# Side chains at the interface of a minibinder and a response regulator

The target was a response regulator transcription factor from Actinomycetes.

Target sequence: MEPSRPRRVSLVDDATAVRAAAAALLPEGAVVSAHGCVEDLLDAAPAVPFVLLEVHLRNHRQPTALHGVAAVAALTAAGYDVCLYTREERPFVLASCLAAGARGVVSKSLPLPELPEALAALADGRLVAPAPVLEILGTLRERDHLTLLTDRQRHVLGGRARGLTYAQLARALFVSSSTLRGHWRQIVEAVGPHLPDASPGDIEHALGLRPGDLLDDQGQRTGWTRSRKRASAAGVPSSARASGSAR

Starting minibinder: GSRRFIFIIDLRDGRLTITVRPEEGASDASREELVEALLSFADELKKEKSPEADAAAEALLHLAYLIRRRSRR

Computed backbone of the complex, before any changes:
Amino acid sequence: MEPSRPRRVSLVDDATAVRAAAAALLPEGAVVSAHGCVEDLLDAAPAVPFVLLEVHLRNHRQPTALHGVAAVAALTAAGYDVCLYTREERPFVLASCLAAGARGVVSKSLPLPELPEALAALADGRLVAPAPVLEILGTLRERDHLTLLTDRQRHVLGGRARGLTYAQLARALFVSSSTLRGHWRQIVEAVGPHLPDASPGDIEHALGLRPGDLLDDQGQRTGWTRSRKRASAAGVPSSARASGSAR
Amino acid sequence: GSRRFIFIIDLRDGRLTITVRPEEGASDASREELVEALLSFADELKKEKSPEADAAAEALLHLAYLIRRRSRR
Repeated sequence: MEPSRPRRVSLVDDATAVRAAAAALLPEGAVVSAHGCVEDLLDAAPAVPFVLLEVHLRNHRQPTALHGVAAVAALTAAGYDVCLYTREERPFVLASCLAAGARGVVSKSLPLPELPEALAALADGRLVAPAPVLEILGTLRERDHLTLLTDRQRHVLGGRARGLTYAQLARALFVSSSTLRGHWRQIVEAVGPHLPDASPGDIEHALGLRPGDLLDDQGQRTGWTRSRKRASAAGVPSSARASGSAR
Repeated sequence: GSRRFIFIIDLRDGRLTITVRPEEGASDASREELVEALLSFADELKKEKSPEADAAAEALLHLAYLIRRRSRR
């Protein structure tokens, strides 16, 4: 009964070649089942303690699949021990997955000679994670929050990432510019040790909060409307607003 | 009675791997004893005030969190 017997796992990854490659790297018989999405795994309900999960699960064939933190949460709620085997590398996104219940992380960018040992460690129930991810997880814990930013802070961040000035945000949110500078200071304090001097857009990307990204949810919608002009080349839409002027 | 646990902490190229198991002769340790050992060692590591020790402490705290969550069965 030595650790040489593999722990039984199931895989979730939308790429068939990745599922086959991961199965080949683990001891024979360790992979009990493999699924293209979390929903299919939950329907099959395999009797395994462990799931190896890719969090980037949306594609043309499954554009609404559970992905990101929601995928981790669904599997942990179903009683599975979740370990990431993922192409995701952003430390804040990975820390949010750990906060949602994942035990560990192995990056798909790990050099191939190191991959079998790393996957075996995860399958054996050991904790494996990048140190920067654990440091950010500590920040989440010290703030007594499962997420790094509040809904209001995410709204302010989104507006700043779209190039709105404090004056434009103040009008849109019906608050003072002083209040907005306070919110921005709080955002910078929350991410600053890990993202010094980052632009609003860099912060939004790093946190996985861009529209459609792994931590985006319905509450993240900012209400901002792009100018009918080609705003992609300019930082600030100078003339465009949704019809809801000043509320 | 306190129980003793072996903590194996490997840091390679910024990747932390943690293994925790009871010392020989302490195989009947409870989940609560394991959580207490994890929390106690995490507190000791934080006293060193180094980035490496802080990361290890957070990993131990995360293990304790995961164990506690499962005890709700």

All structures and binding outcomes here are predictions, with no experimental measurements behind them.

## The second strand and second helix

The first trial changed the binder's leucine 16 to lysine. Here is what that did to predicted affinity: it lowered it sharply. Leu16, on the second strand, had formed a backbone hydrogen bond with the target's Ala129 and rested against its Leu134. The variant could not be placed reliably on the target, perhaps because a charge suited this nonpolar site poorly.

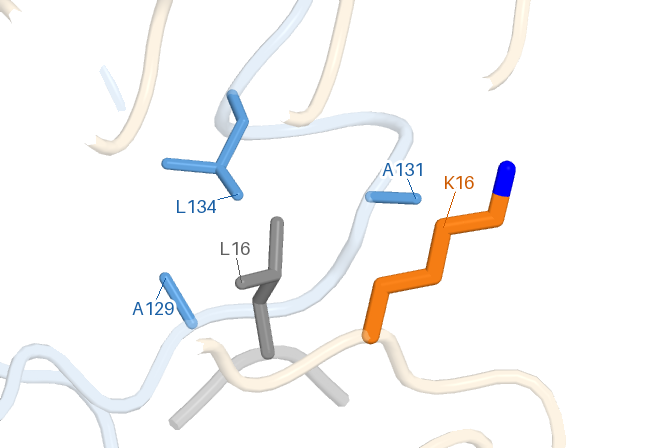
Leucine 16 to lysine, with the old side chain in gray, the new one in orange and the target's Ala129, Ala131 and Leu134 in blue. Dashes in these pictures mark polar contacts in a single prediction; the description keeps to bonds found in a majority of the models.

The next trial combined isoleucine 18 to phenylalanine, leucine 63 to histidine and leucine 66 to glutamine. The model said these substitutions weakened the interface. Ile18 had paired its backbone with the target's Leu127, while on the second helix Leu63 had touched that same residue and Leu66 had covered the target's Gly101 and Arg103. No dependable binding arrangement emerged, and no single substitution could be blamed.

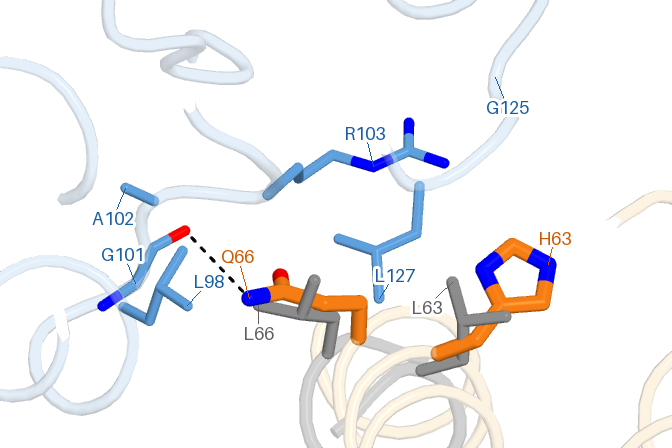
Leucine 63 to histidine and leucine 66 to glutamine, near the target's Gly101, Arg103 and Leu127.

Introduced into the second helix, alanine 59 to methionine gave a severely compromised predicted affinity. Ala59 had nestled against the target's Leu127 and Leu134. The variant's position was uncertain, but methionine may simply have been too long for a space that fitted a methyl group.

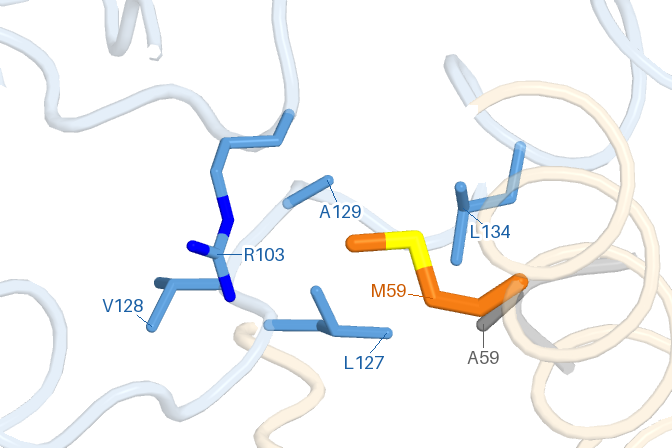
Alanine 59 to methionine, beside the target's Leu127 and Leu134.

For leucine 16 to glutamate, the computed binding verdict was much worse. As with lysine, no trustworthy complex formed to replace the parent's contacts with the target's Ala129 and Leu134. With both charges disfavored, the site appeared to need a nonpolar side chain.

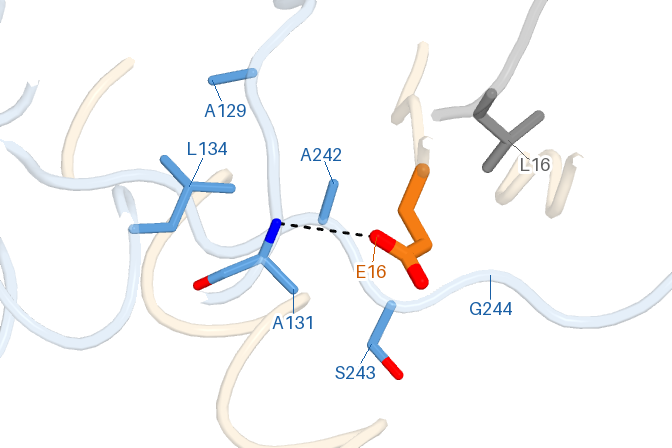
Leucine 16 to glutamate, with the target's Ala129, Ala131 and Leu134.

The isoleucine 18 to leucine variant seemed, in the model, to bind more strongly than the parent sequence. The backbone hydrogen bond to the target's Leu127 persisted. Elsewhere, the binder's Glu58 no longer sat near the like-charged Glu142 of the target, and its Leu63 drew away from Leu127. These shifts did not clearly explain the gain. This variant became the parent sequence.

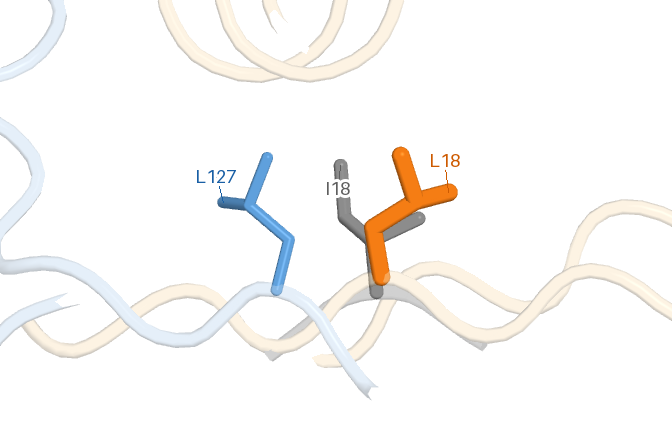
Isoleucine 18 to leucine, next to the target's Leu127.

Arginine 21 to methionine, together with alanine 55 to glycine, probably impaired binding greatly, according to the prediction. Arg21, on the second strand, had made no lasting contact, whereas Ala55, on the second helix, had leaned on the target's Ala131. The variant found no reliable placement. Glycine removes a methyl group and tends to loosen helices, a plausible but unisolated cause.

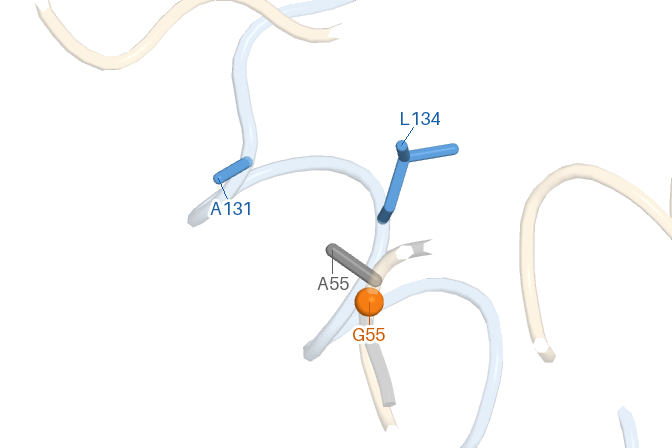
Alanine 55 to glycine, near the target's Ala131 and Leu134.

Here is what arginine 12 to lysine and leucine 16 to tyrosine did together: they cut predicted affinity steeply. The loop residue Arg12 had formed a salt bridge with the target's Glu117, but lysine only grazed its Glu114. Tyr16 kept the earlier contacts and reached the target's Ala131, which the binder's Ala55 no longer touched. Either the lost bridge or crowding by the ring could have been responsible.

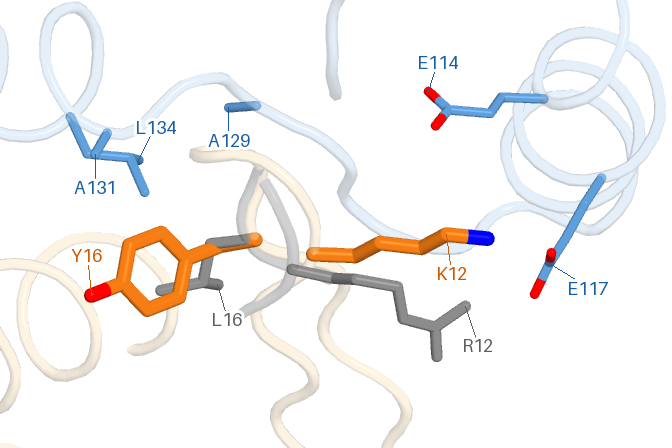
Arginine 12 to lysine and leucine 16 to tyrosine, with the target's Glu114, Glu117, Ala131 and Leu134.

The model said leucine 66 to asparagine greatly weakened the interface. Where leucine had lain against the target's Gly101 and Arg103, the shorter, polar asparagine only brushed its Gly101 and Ala102. The binder also lost a salt bridge from Arg15 to the target's Glu114 and a hydrogen bond from Tyr65 to the target's Ala99 backbone. Leucine's nonpolar bulk likely helped seat the helix.

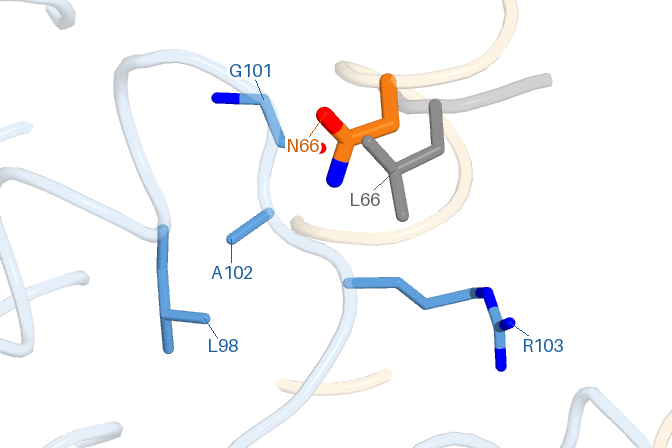
Leucine 66 to asparagine, facing the target's Gly101, Ala102 and Arg103.

## The acidic patch and neighboring surfaces

Introduced together, arginine 15 to glutamate and alanine 55 to glycine gave a badly compromised predicted affinity. Glu15, on the second strand, still touched the target's Val128 but could not reproduce arginine's salt bridge to Glu114. Gly55 lost the contact with the target's Ala131 and hardly reached Leu134. The binder's Arg21 also approached the target's like-charged Arg126. Both substitutions removed plausible support, so their effects could not be separated.

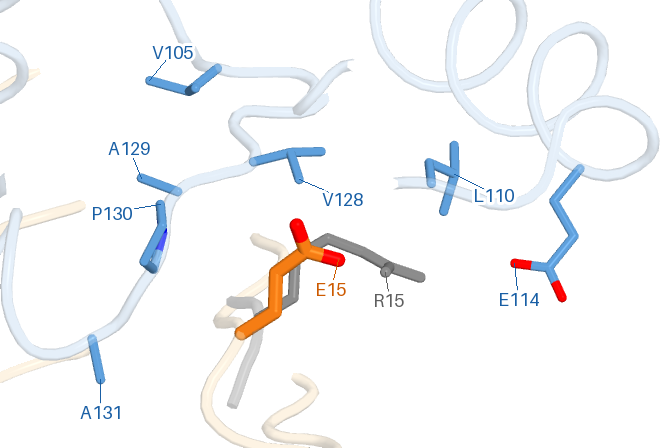
Arginine 15 to glutamate, near the target's Leu110, Glu114 and Val128.

For aspartate 13 to arginine, leucine 16 to valine and glutamate 48 to isoleucine, the computed binding verdict was improved. In the loop, Asp13 had sat unfavorably near the target's Glu114, whereas arginine formed salt bridges with both Glu114 and Glu117. Val16 preserved leucine's contacts, and position 48, on the first helix, stayed clear of the target. The charge reversal offered the likeliest explanation, although it was not tested alone. All three substitutions entered the parent sequence.

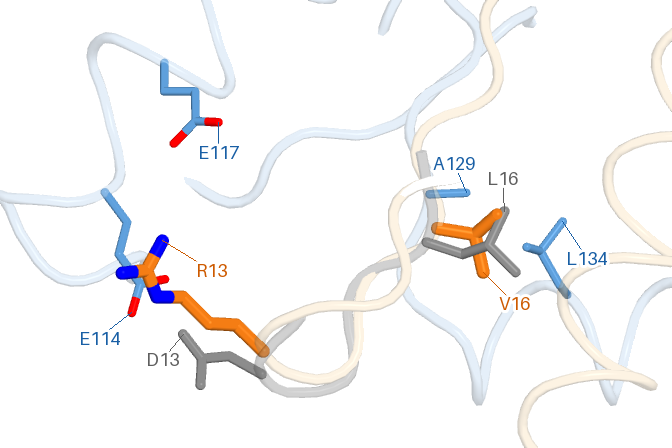
Aspartate 13 to arginine and leucine 16 to valine, with the target's Glu114, Glu117, Ala129 and Leu134.

The variant carrying valine 16 to phenylalanine and tyrosine 65 to tryptophan seemed, in the model, to bind less strongly than the parent sequence. Phe16 kept valine's contacts. On the second helix, Tyr65 had hydrogen-bonded to the target's Ala99 backbone and touched its Leu146, while tryptophan merely rested on Ala99 and Gly101. The binder's Arg69 lost its own bond to Ala99. Those missing bonds, or extra bulk at position 16, may have mattered.

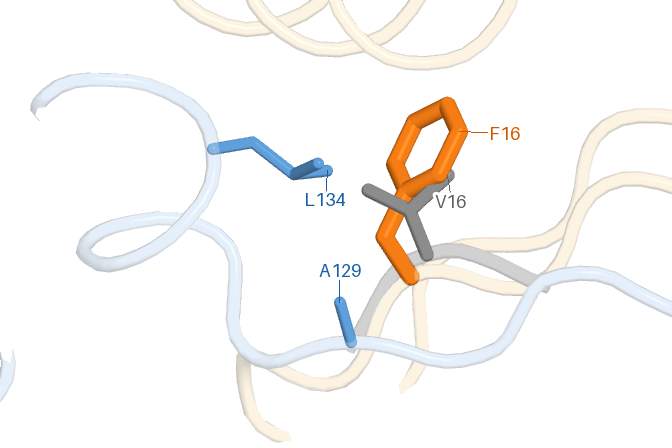
Valine 16 to phenylalanine, beside the target's Ala129 and Leu134.

Proline 51 to arginine with leucine 63 to arginine, both on the second helix, probably improved binding, according to the prediction. Pro51 had made no regular contact, but Arg51 formed a salt bridge with the target's Glu135. Position 63 stayed marginal, grazing the target's Gly125 and Leu127 instead of Arg103 and Leu127. The binder's Val16 also gained contact with the target's Ala131. The new bridge was a plausible contributor, and both arginines were carried forward.

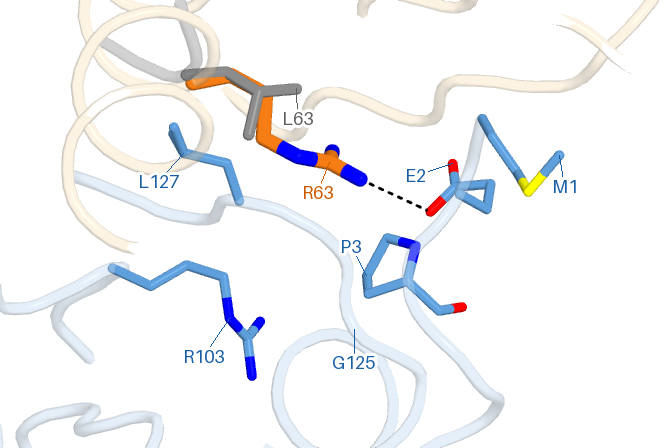
Leucine 63 to arginine, near the target's Arg103, Gly125 and Leu127.

Here is what arginine 15 to isoleucine, threonine 19 to aspartate and leucine 61 to aspartate did: they lowered predicted affinity. Ile15 gave up arginine's contact with the target's Leu110 and its salt bridge to Glu114. Along the same strand, Asp19 added a salt bridge to the target's Arg126, which threonine had only touched. On the second helix, Asp61 scarcely reached the target's Arg141, against which leucine had packed. The added bridge apparently could not offset the losses.

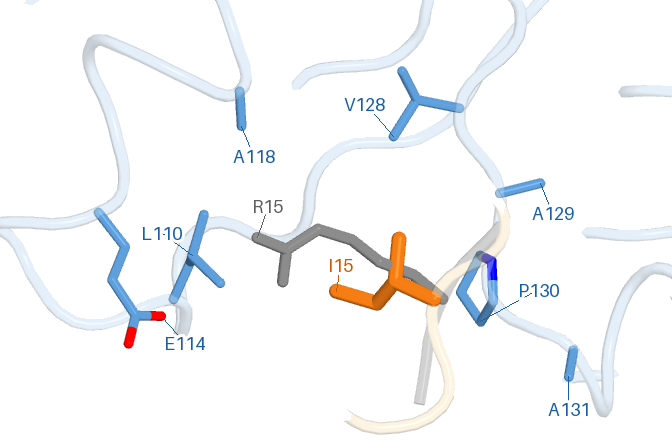
Arginine 15 to isoleucine, with the target's Leu110, Glu114 and Val128.

## The loop and the interface margins

The model said glycine 14 to aspartate weakened the interface. This loop position kept its backbone hydrogen bond to the target's Ala131 and gained contact with Pro132, so the contacts did not explain the decline. Glycine may have allowed a backbone bend that aspartate adopted less easily.

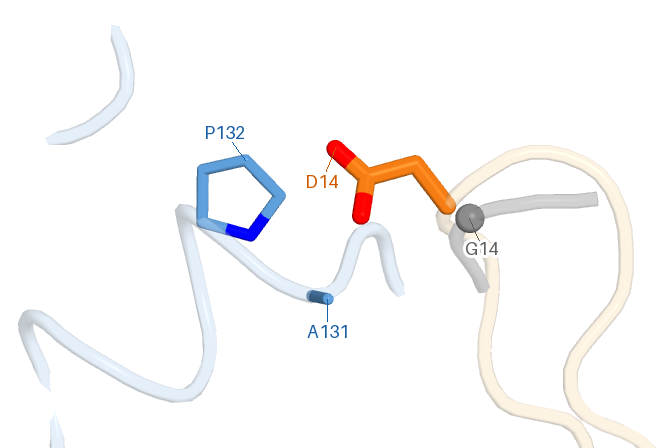
Glycine 14 to aspartate, beside the target's Ala131 and Pro132.

Introduced together, lysine 46 to phenylalanine and arginine 70 to alanine gave a heavily compromised predicted affinity. Lys46, on the first helix, had been close to the target's like-charged Arg141, while Arg70, on the second, had formed a salt bridge with its Asp81. The variant could not be positioned with confidence. Losing that bridge may have outweighed any relief from repulsion, though the new aromatic ring could also have done harm.

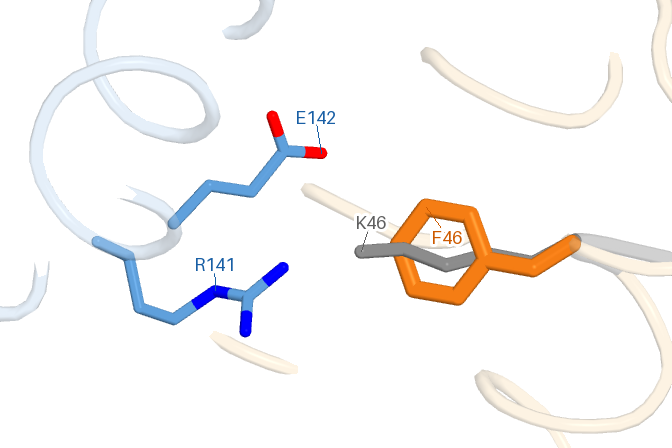
Lysine 46 to phenylalanine, with the variant laid onto the earlier design's pose near the target's Arg141 and Glu142.

For isoleucine 9 to tyrosine, the computed binding verdict was worse. Neither side chain at this first-strand position made steady contact with the target. The binder's Thr17 lost contact with the target's Val128, while its Ala59 gained contact with Leu127, hinting at an indirect effect through the binder's own packing.

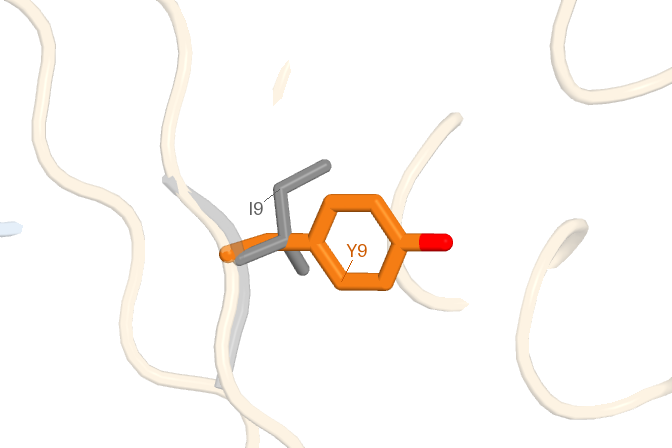
Isoleucine 9 to tyrosine, with no target residue close enough to be drawn.

## What the target wants from a binder

The best design carried Arg13, Val16, Leu18, Ile48, Arg51 and Arg63. It had a confidently modelled interface and was predicted to bind far better than the starting design.

Final sequence: GSRRFIFIIDLRRGRVTLTVRPEEGASDASREELVEALLSFADELKKIKSREADAAAEALLHRAYLIRRRSRR

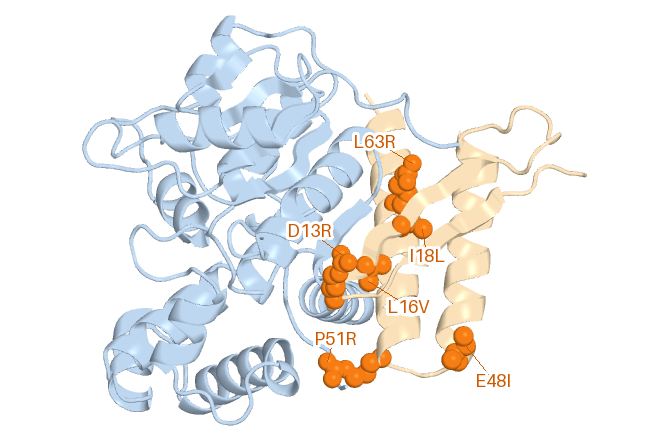
The final complex, with the target in pale blue, the binder in pale orange and the side chains that differ from the start as orange spheres.

The predictions favored backbone pairing of binder positions 14, 16 and 18 with the target's Ala131, Ala129 and Leu127. Glycine suited position 14, a modest aliphatic side chain position 16, and leucine position 18. On the second helix, they favored a small alanine at 59, probably alanine at 55, and leucine at 66. The binder's Tyr65 and Arg69 bonded to the target's backbone. Its Glu58, bridging to the target's Arg141, and His62, lying among the target's Leu98, Leu127 and Leu137, were prominent but never varied.

Around this core, the predictions favored arginines facing acidic target residues: binder positions 13 and 15 at Glu114, 51 at Glu135 and 70 at Asp81. That evidence came from combined substitutions, and Arg13's salt bridges did not persist in the final model, although its contact with Glu114 did.

The changes to avoid, by these predictions, were a charge at binder position 16, added bulk at 9 or 59, aspartate at 14 and a short polar side chain at 66. Aromatic rings at 16 and glycine at 55 were also suspect, though neither was tested alone.